The target is a nucleotidyltransferase domain-containing protein from Cyanophyceae.

Target sequence: MLKTATLTAECLQNMTDTIVSEVDPDKVILFGSHARGEANQQSDVDLLVVTTQPFGPQNSRRGMAARLGRSLSRFLIPTDILLYTTEEVEAWQGSRNHVITQAMKEGQVLYERSRSGQGSTASSLS

Starting minibinder sequence: NLLKLYEELKSRFEKKRNKRIKQYLEEQKSNAGSGPPPPMTLTEFMKMTADMYTVQMIYNLKVAAQ

This is the structural model for those sequences.
């Protein structure tokens, strides 16, 4: 049950969609052995989830981490989630040897929130 | 056997947690006096990671018990 076959692109996309629906993040980044192409059957999925909203009594970091762990459990692939806000990531971007910096530079971006892009007129020829 | 599955999950999650704690401590040393304080204390970091792994372990055990 815990042995990991190759993490498929479809599974990874489904996991990403789940995260996006649960926490509405700014970014989701795959890092670690899977992102480096060095994963084996025992490798966890390493994810950095960057959120916009600050944590507080009604939206605690511990609570969100547990919720994400629970929601991703159905994929039956052990998952390690680093959970930080955009503000925290920006504060630490210049730090040497920080895991956040490594994930941002060398990771595979699975999801990034669009800036203020509105959809264009799609089919106006009626 | 559920005990065997429990021990495998516990071992795997503990190994990853220990790796993250080591990284946390090394990052604090590397940034001492030149960077912002970490977003959470070591104790908070340890509790957050433990909660995340515990819920995953419980789910896997429930599935195996069916």
């Amino acid at each position: 049950m815990l042995k990991t076959a190759t993490l498929t692109a479809e599974c990874l996309q489904n996991m990403t969609d789940t995260i996006v629906s649960e926490v509405d993040p700014d970014k989701v980044i795959l890092f670690g052995s899977h992102a480096r192409g060095e994963a084996n059957q025992q490798s966890d999925v390493d994810l950095l989830v960057v959120t916009t909203q600050p944590f507080g009594p009604q939206n605690s970091r511990r609570g969100m981490a547990a919720r994400l762990g629970r929601s991703l459990s159905r994929f039956l692939i052990p998952t390690d989630i680093l959970l930080y806000t955009t503000e925290e990531v920006e504060a630490w971007q210049g730090s040497r040897n920080h895991v956040i910096t490594q994930a941002m530079k060398e990771g595979q971006v699975l999801y990034e929130r669009s800036r203020s892009g509105q959809g264009s007129t799609a089919s106006s020829l009626s | 056997n559920l005990l065997k599955l429990y021990e495998e999950l516990k071992s795997r999650f503990e190994k990853k947690r220990n790796k993250r704690i080591k990284q946390y401590l090394e990052e604090q040393k590397s940034n001492a006096g030149s960077g912002p304080p970490p977003p959470m204390t070591l104790t908070e970091f340890m509790k957050m990671t433990a909660d995340m792994y515990t819920v995953q372990m419980i789910y896997n055990l429930k599935v195996a018990a069916q």

All structures and binding changes described here are computed predictions, unconfirmed by measurement.

## Design 1: R20L

When it comes to R20L, predicted binding to the target gets worse. In the starting binder, R20 on helix 1 forms salt bridges with target D46 and D80 and rests against target F31. Leucine cannot pair with those carboxylates, which probably explains the decline, although the new complex cannot be modelled reliably. The starting sequence remains the current lead.

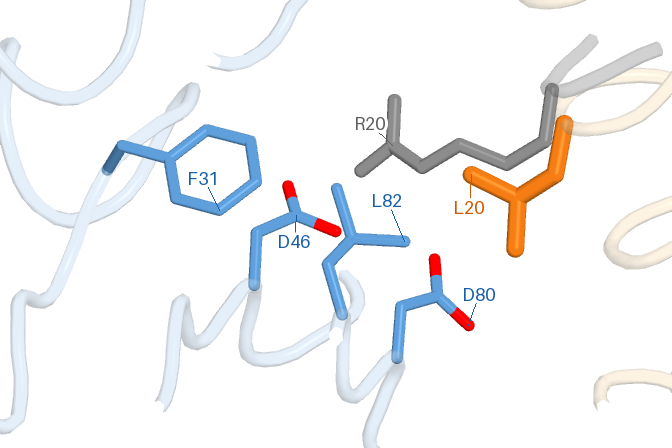
R20L is shown with the old side chain in gray, the new one in orange, and target F31, D46, D80 and L82 in blue. Throughout, dashed lines are the polar contacts of just the one model drawn; the text follows the consensus of the predictions, so the two can differ.

## Design 2: R20L+D51Q

Our model estimates that R20L+D51Q diminishes binding. Besides removing the arginine, this design neutralizes D51 on binder helix 2, the salt-bridge partner of target R62. Both helices thus give up a complementary charge. The resulting pose is uncertain, and the separate effect of D51Q is unknown. Neither substitution is kept.

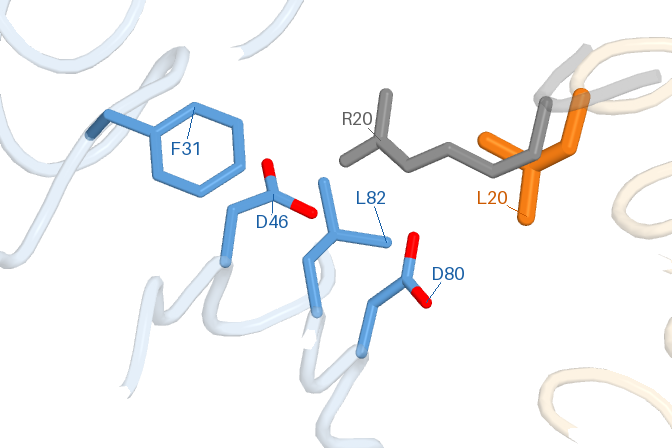
The R20L substitution of this pair is shown near target F31, D46, D80 and L82.

## Design 3: R20E

For this binder, R20E is predicted to hinder binding severely. No dependable structure emerges, but the chemistry suggests why glutamate fares worse than leucine. Leucine removes the attraction to target D46 and D80, whereas glutamate would replace it with repulsion. The current lead keeps R20.

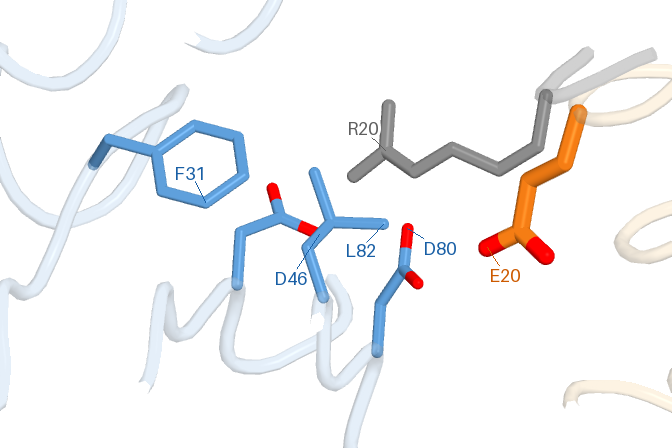
R20E is shown with target F31, D46, D80 and L82.

## Design 4: Q56F

Now, when it comes to Q56F, modelled binding gets worse. Q56 on binder helix 2 lies against target G69 and hydrogen-bonds to the backbone of target T79. Phenylalanine cannot make that bond, and its ring may be too bulky so near the target's main chain, though its placement is unresolved. Q56 stays.

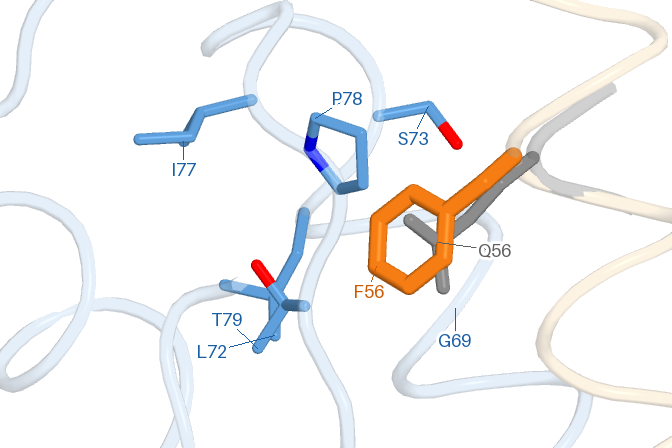
Q56F is shown among target G69, L72, S73, I77, P78 and T79.

## Design 5: P38L

Our model estimates that P38L leaves binding about the same. P38, in the loop between the binder's helices, only grazes target W92. Leucine makes fuller contact with that ring, and binder D51 also settles against target R62. The added contact brings no clear benefit, so the substitution is not carried forward.

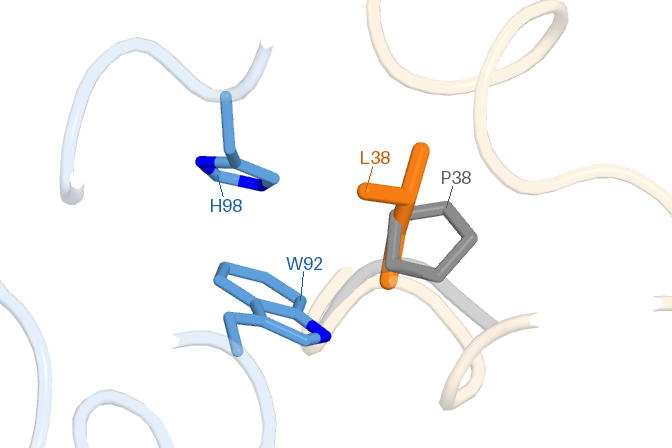
P38L is shown beside target W92 and H98.

## Design 6: E27M+K47D

For this binder, E27M+K47D is expected to hinder binding. E27 on helix 1 touches target N97, H98 and V99 and hydrogen-bonds to the V99 backbone. K47 on helix 2 lies against target R62 despite their like charges.

An aspartate there looks attractive on paper, but it would shorten the side chain and add negative charge near binder D51. With no trustworthy pose and both substitutions made together, the decline cannot be assigned to either. The pair is dropped.

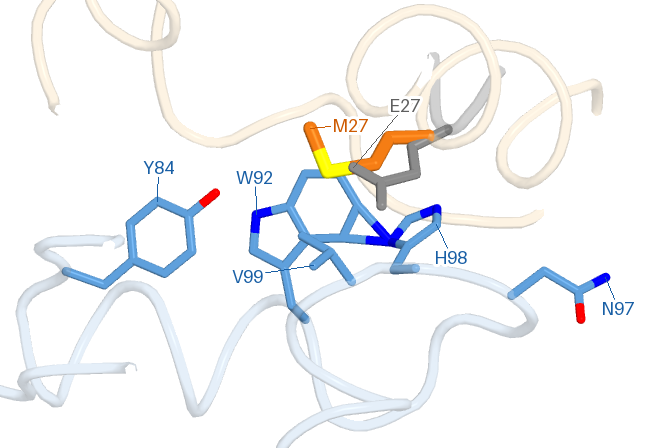
E27M is shown with target Y84, W92, N97, H98 and V99.

## Design 7: N31L+Q56W

With N31L+Q56W, predicted binding to the target gets worse. N31 on binder helix 1 touches target W92 and hydrogen-bonds to target S95, a bond that leucine cannot supply. Tryptophan puts a large ring where binder Q56 meets the backbone of target T79. The new arrangement is uncertain. The result echoes Q56F, though N31L may also contribute, and neither substitution is retained.

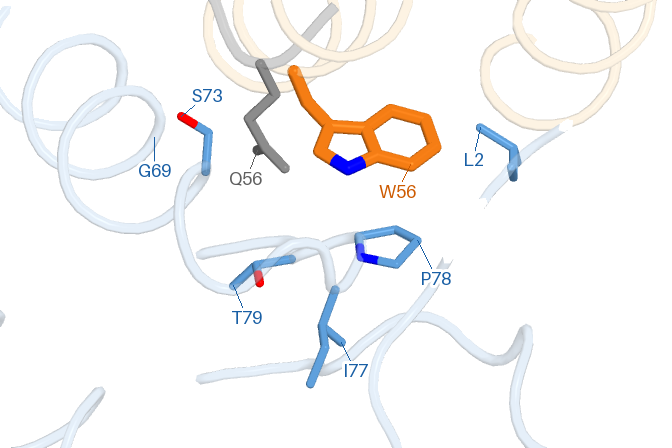
Q56W is shown near target L2, G69, S73, I77, P78 and T79.

## Design 8: R12T

Our model estimates that R12T does not appreciably change binding. R12 on binder helix 1 forms a salt bridge with target D44, hydrogen-bonds to the backbone of target Q42 and S43, and touches target P78. Threonine merely brushes target M1 and L2.

Binder K16 also trades its contacts with target D46 and D80 for one with P78, and binder R20 loses touch with target F31. The contacts do not explain why so much loss is tolerated. The current lead is unchanged.

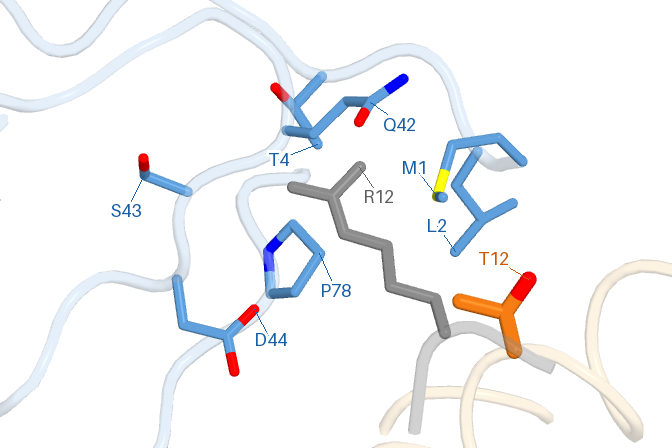
R12T is shown with target M1, L2, T4, Q42, S43, D44 and P78.

## Design 9: K16R

For this binder, K16R is predicted to be roughly binding-neutral. K16 on helix 1 pairs with target D46 and touches target D80. Arginine keeps the D80 contact, moves the salt bridge to target D44 and hydrogen-bonds to the backbone of target T79. Other contacts show both gains and losses. This acidic patch seems to accept either long, positive side chain, and K16 stays.

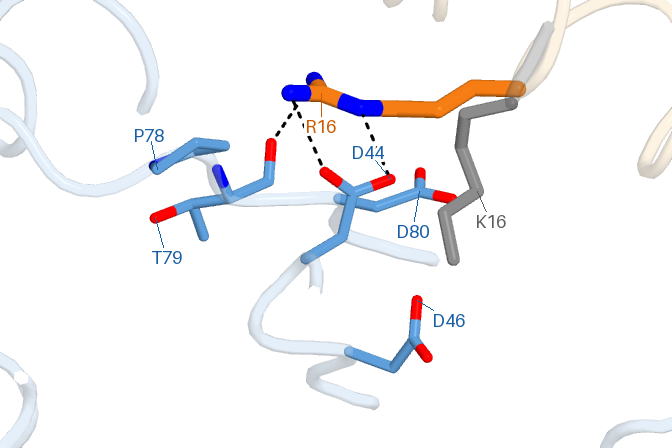
K16R is shown beside target D44, D46, P78, T79 and D80.

## Design 10: M52Q

Now, when it comes to M52Q, predicted binding gets better. M52 on binder helix 2 sits against target A65, D80 and I81. Glutamine, of similar length, retains the A65 and I81 contacts and adds a hydrogen bond to the I81 backbone. Nearby, binder F45 gains contact with target L82, and binder M48 with target L82 and L83.

The likely benefit is an amide that satisfies a backbone polar group while its hydrophobic neighbors fit more closely. This design becomes the current lead.

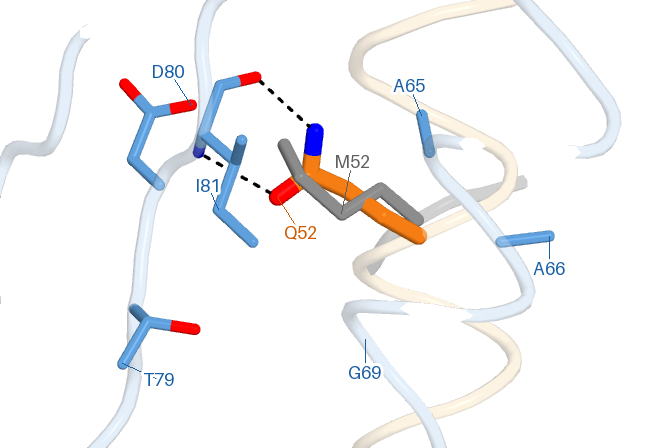
M52Q is shown among target A65, A66, G69, T79, D80 and I81.

## Design 11: Q52N+A64M

Our model estimates that Q52N+A64M diminishes binding. Asparagine is one methylene shorter than glutamine, and it loses the backbone bond to target I81, only skimming that site. Near the end of binder helix 2, A64M exchanges contact with target L2 for target L76. Binder F45, V55 and Y59 also lose contact with target L82, A66 and R70, respectively.

Insufficient reach at position 52 is a plausible cause, but A64M may share responsibility. The current lead keeps Q52 and A64.

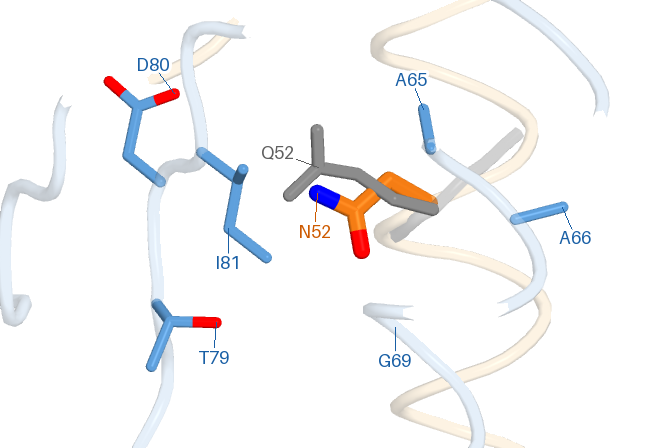
Q52N is shown with target A65, A66, G69, T79, D80 and I81.

## Design 12: E27M+N60M

For this binder, E27M+N60M is predicted to help binding. On helix 1, M27 gives up glutamate's backbone bond to target V99 but stays against target N97 and H98 and reaches W92. On helix 2, N60 has only glancing contact with target S73 and L76, whereas M60 nestles against both, along with I77 and P78. Binder N31 leaves target W92 and bonds to the backbone of target R96.

Flexible, nonpolar methionines plausibly suit these partly hydrophobic surfaces. Neither is tested alone, however, and E27M also appears in the unfavorable pairing with K47D, so the credit belongs to the combination. Both join Q52 in the current lead.

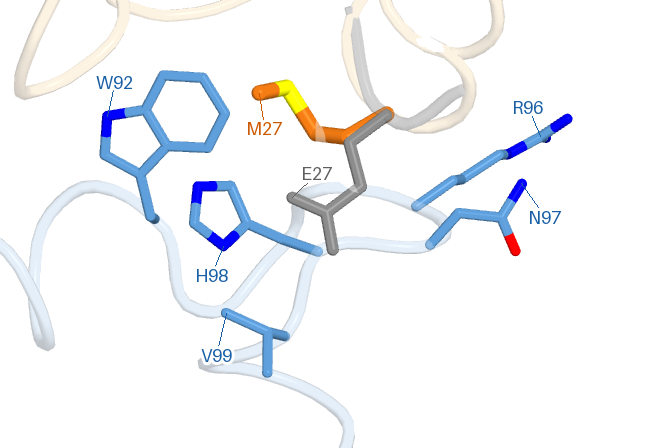
E27M is shown beside target W92, R96, N97, H98 and V99.

## Design 13: S30N+M48I

When it comes to S30N+M48I, computed binding stays about where it was. On binder helix 1, S30N trades a hydrogen bond to target N97 for one from its own backbone to target R96. On helix 2, M48I keeps contact with target R61 but exchanges L82 and L83 for R62, while binder F45 also leaves target L82. These changes may offset each other or may each matter little. Neither substitution is adopted.

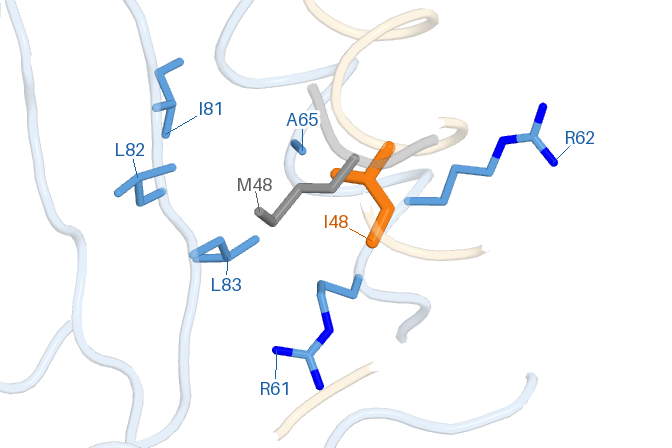
M48I is shown among target R61, R62, A65, I81, L82 and L83.

## Design 14: E8V

Our model estimates that E8V diminishes binding. E8 on binder helix 1 hydrogen-bonds to target T4, while valine finds no lasting partner. Binder L2, L5 and R12 also lose their respective contacts with target L2, K3 and T4, although binder N31, V55 and Q56 gain contacts elsewhere. Glutamate may help hold the target's N-terminal segment alongside the helix, and valine is also a poorer helix former. E8 stays.

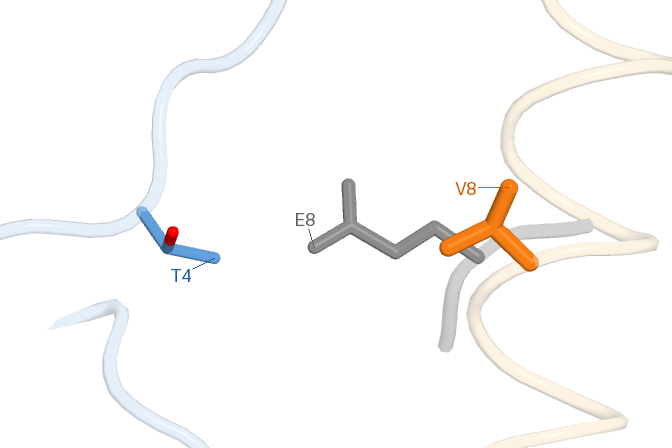
E8V is shown next to target T4.

## Design 15: K16H

For this binder, K16H is expected to hinder binding. In the current lead, K16 on helix 1 forms salt bridges with target D44 and D46. Histidine instead touches and hydrogen-bonds to target D80, and binder V63 loses contact with target R74 and L76. Histidine is shorter and mostly uncharged at neutral pH, so this result and the tolerance for arginine suggest that reach and positive charge matter here. K16 is retained.

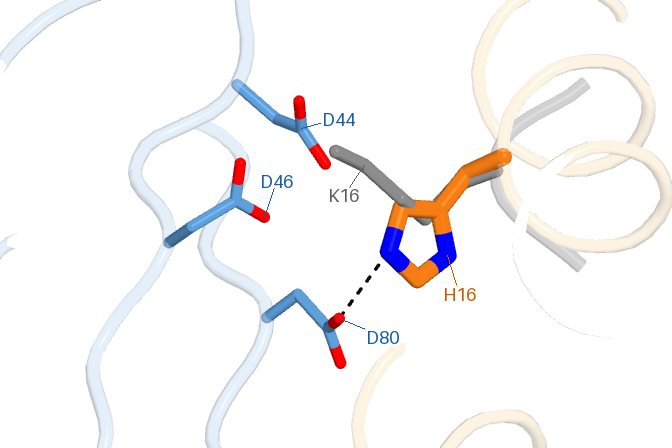
K16H is shown with target D44, D46 and D80.

## Design 16: R20L

With R20L made in the current lead, predicted binding gets much worse. The salt bridges to target D46 and D80 and the contact with target F31 disappear, and leucine scarcely reaches D80. Binder K16 picks up a salt bridge to D80 and binder E8 engages target L2, but binder L2, L5 and R12 lose contacts with the target's N-terminal segment. The rearrangement apparently cannot make up for the missing arginine, and R20 stays.

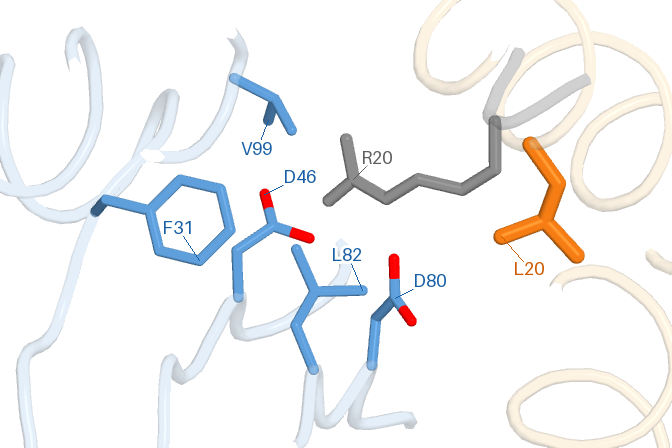
R20L is shown near target F31, D46, D80, L82 and V99.

## The resulting binder and the target's preferences

The best design overall is design 12, which carries E27M+M52Q+N60M. It is predicted to bind far better than the starting binder, and its interface is modelled with confidence.

Final sequence: NLLKLYEELKSRFEKKRNKRIKQYLEMQKSNAGSGPPPPMTLTEFMKMTADQYTVQMIYMLKVAAQ

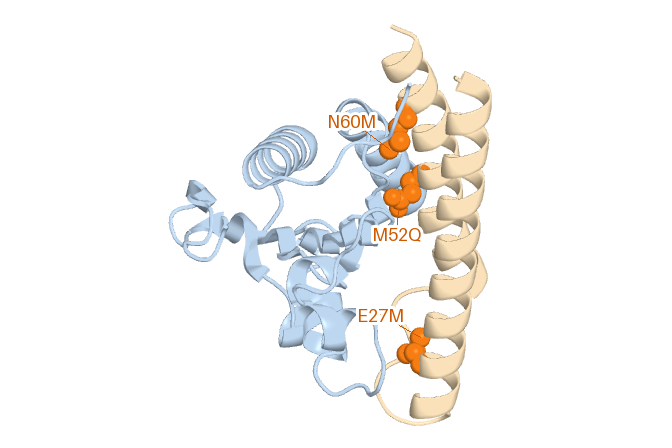
The whole final complex is shown with the target in pale blue, the binder in pale orange, and the side chains that differ from the start as orange spheres.

On binder helix 1, the predictions favor long, positive side chains facing target D44, D46 and D80. Arginine at position 20 has the strongest support, while position 16 accepts lysine or arginine. Glutamate is preferred to valine at position 8, beside target T4. Binder R12, despite its extensive contacts, can give way to threonine with little predicted change.

On helix 2, the predictions favor glutamines at positions 52 and 56, where they reach the backbone of target I81 and T79. Methionines at binder positions 27 and 60 are favored as a pair, covering target W92 and the stretch from L76 to P78. The best design also retains binder D51 against target R62, binder Y53 against target D80, and a proline-rich loop over target Y84 and W92, though their individual contributions are not established.

The predictions argue against leucine or glutamate at binder position 20, histidine at 16 and bulky aromatics at 56, and more tentatively against a shorter amide at 52. Overall, they favor a binder that meets the target's acidic patch with positive charge, its accessible backbone with amides of sufficient reach, and its hydrophobic surfaces with flexible nonpolar side chains.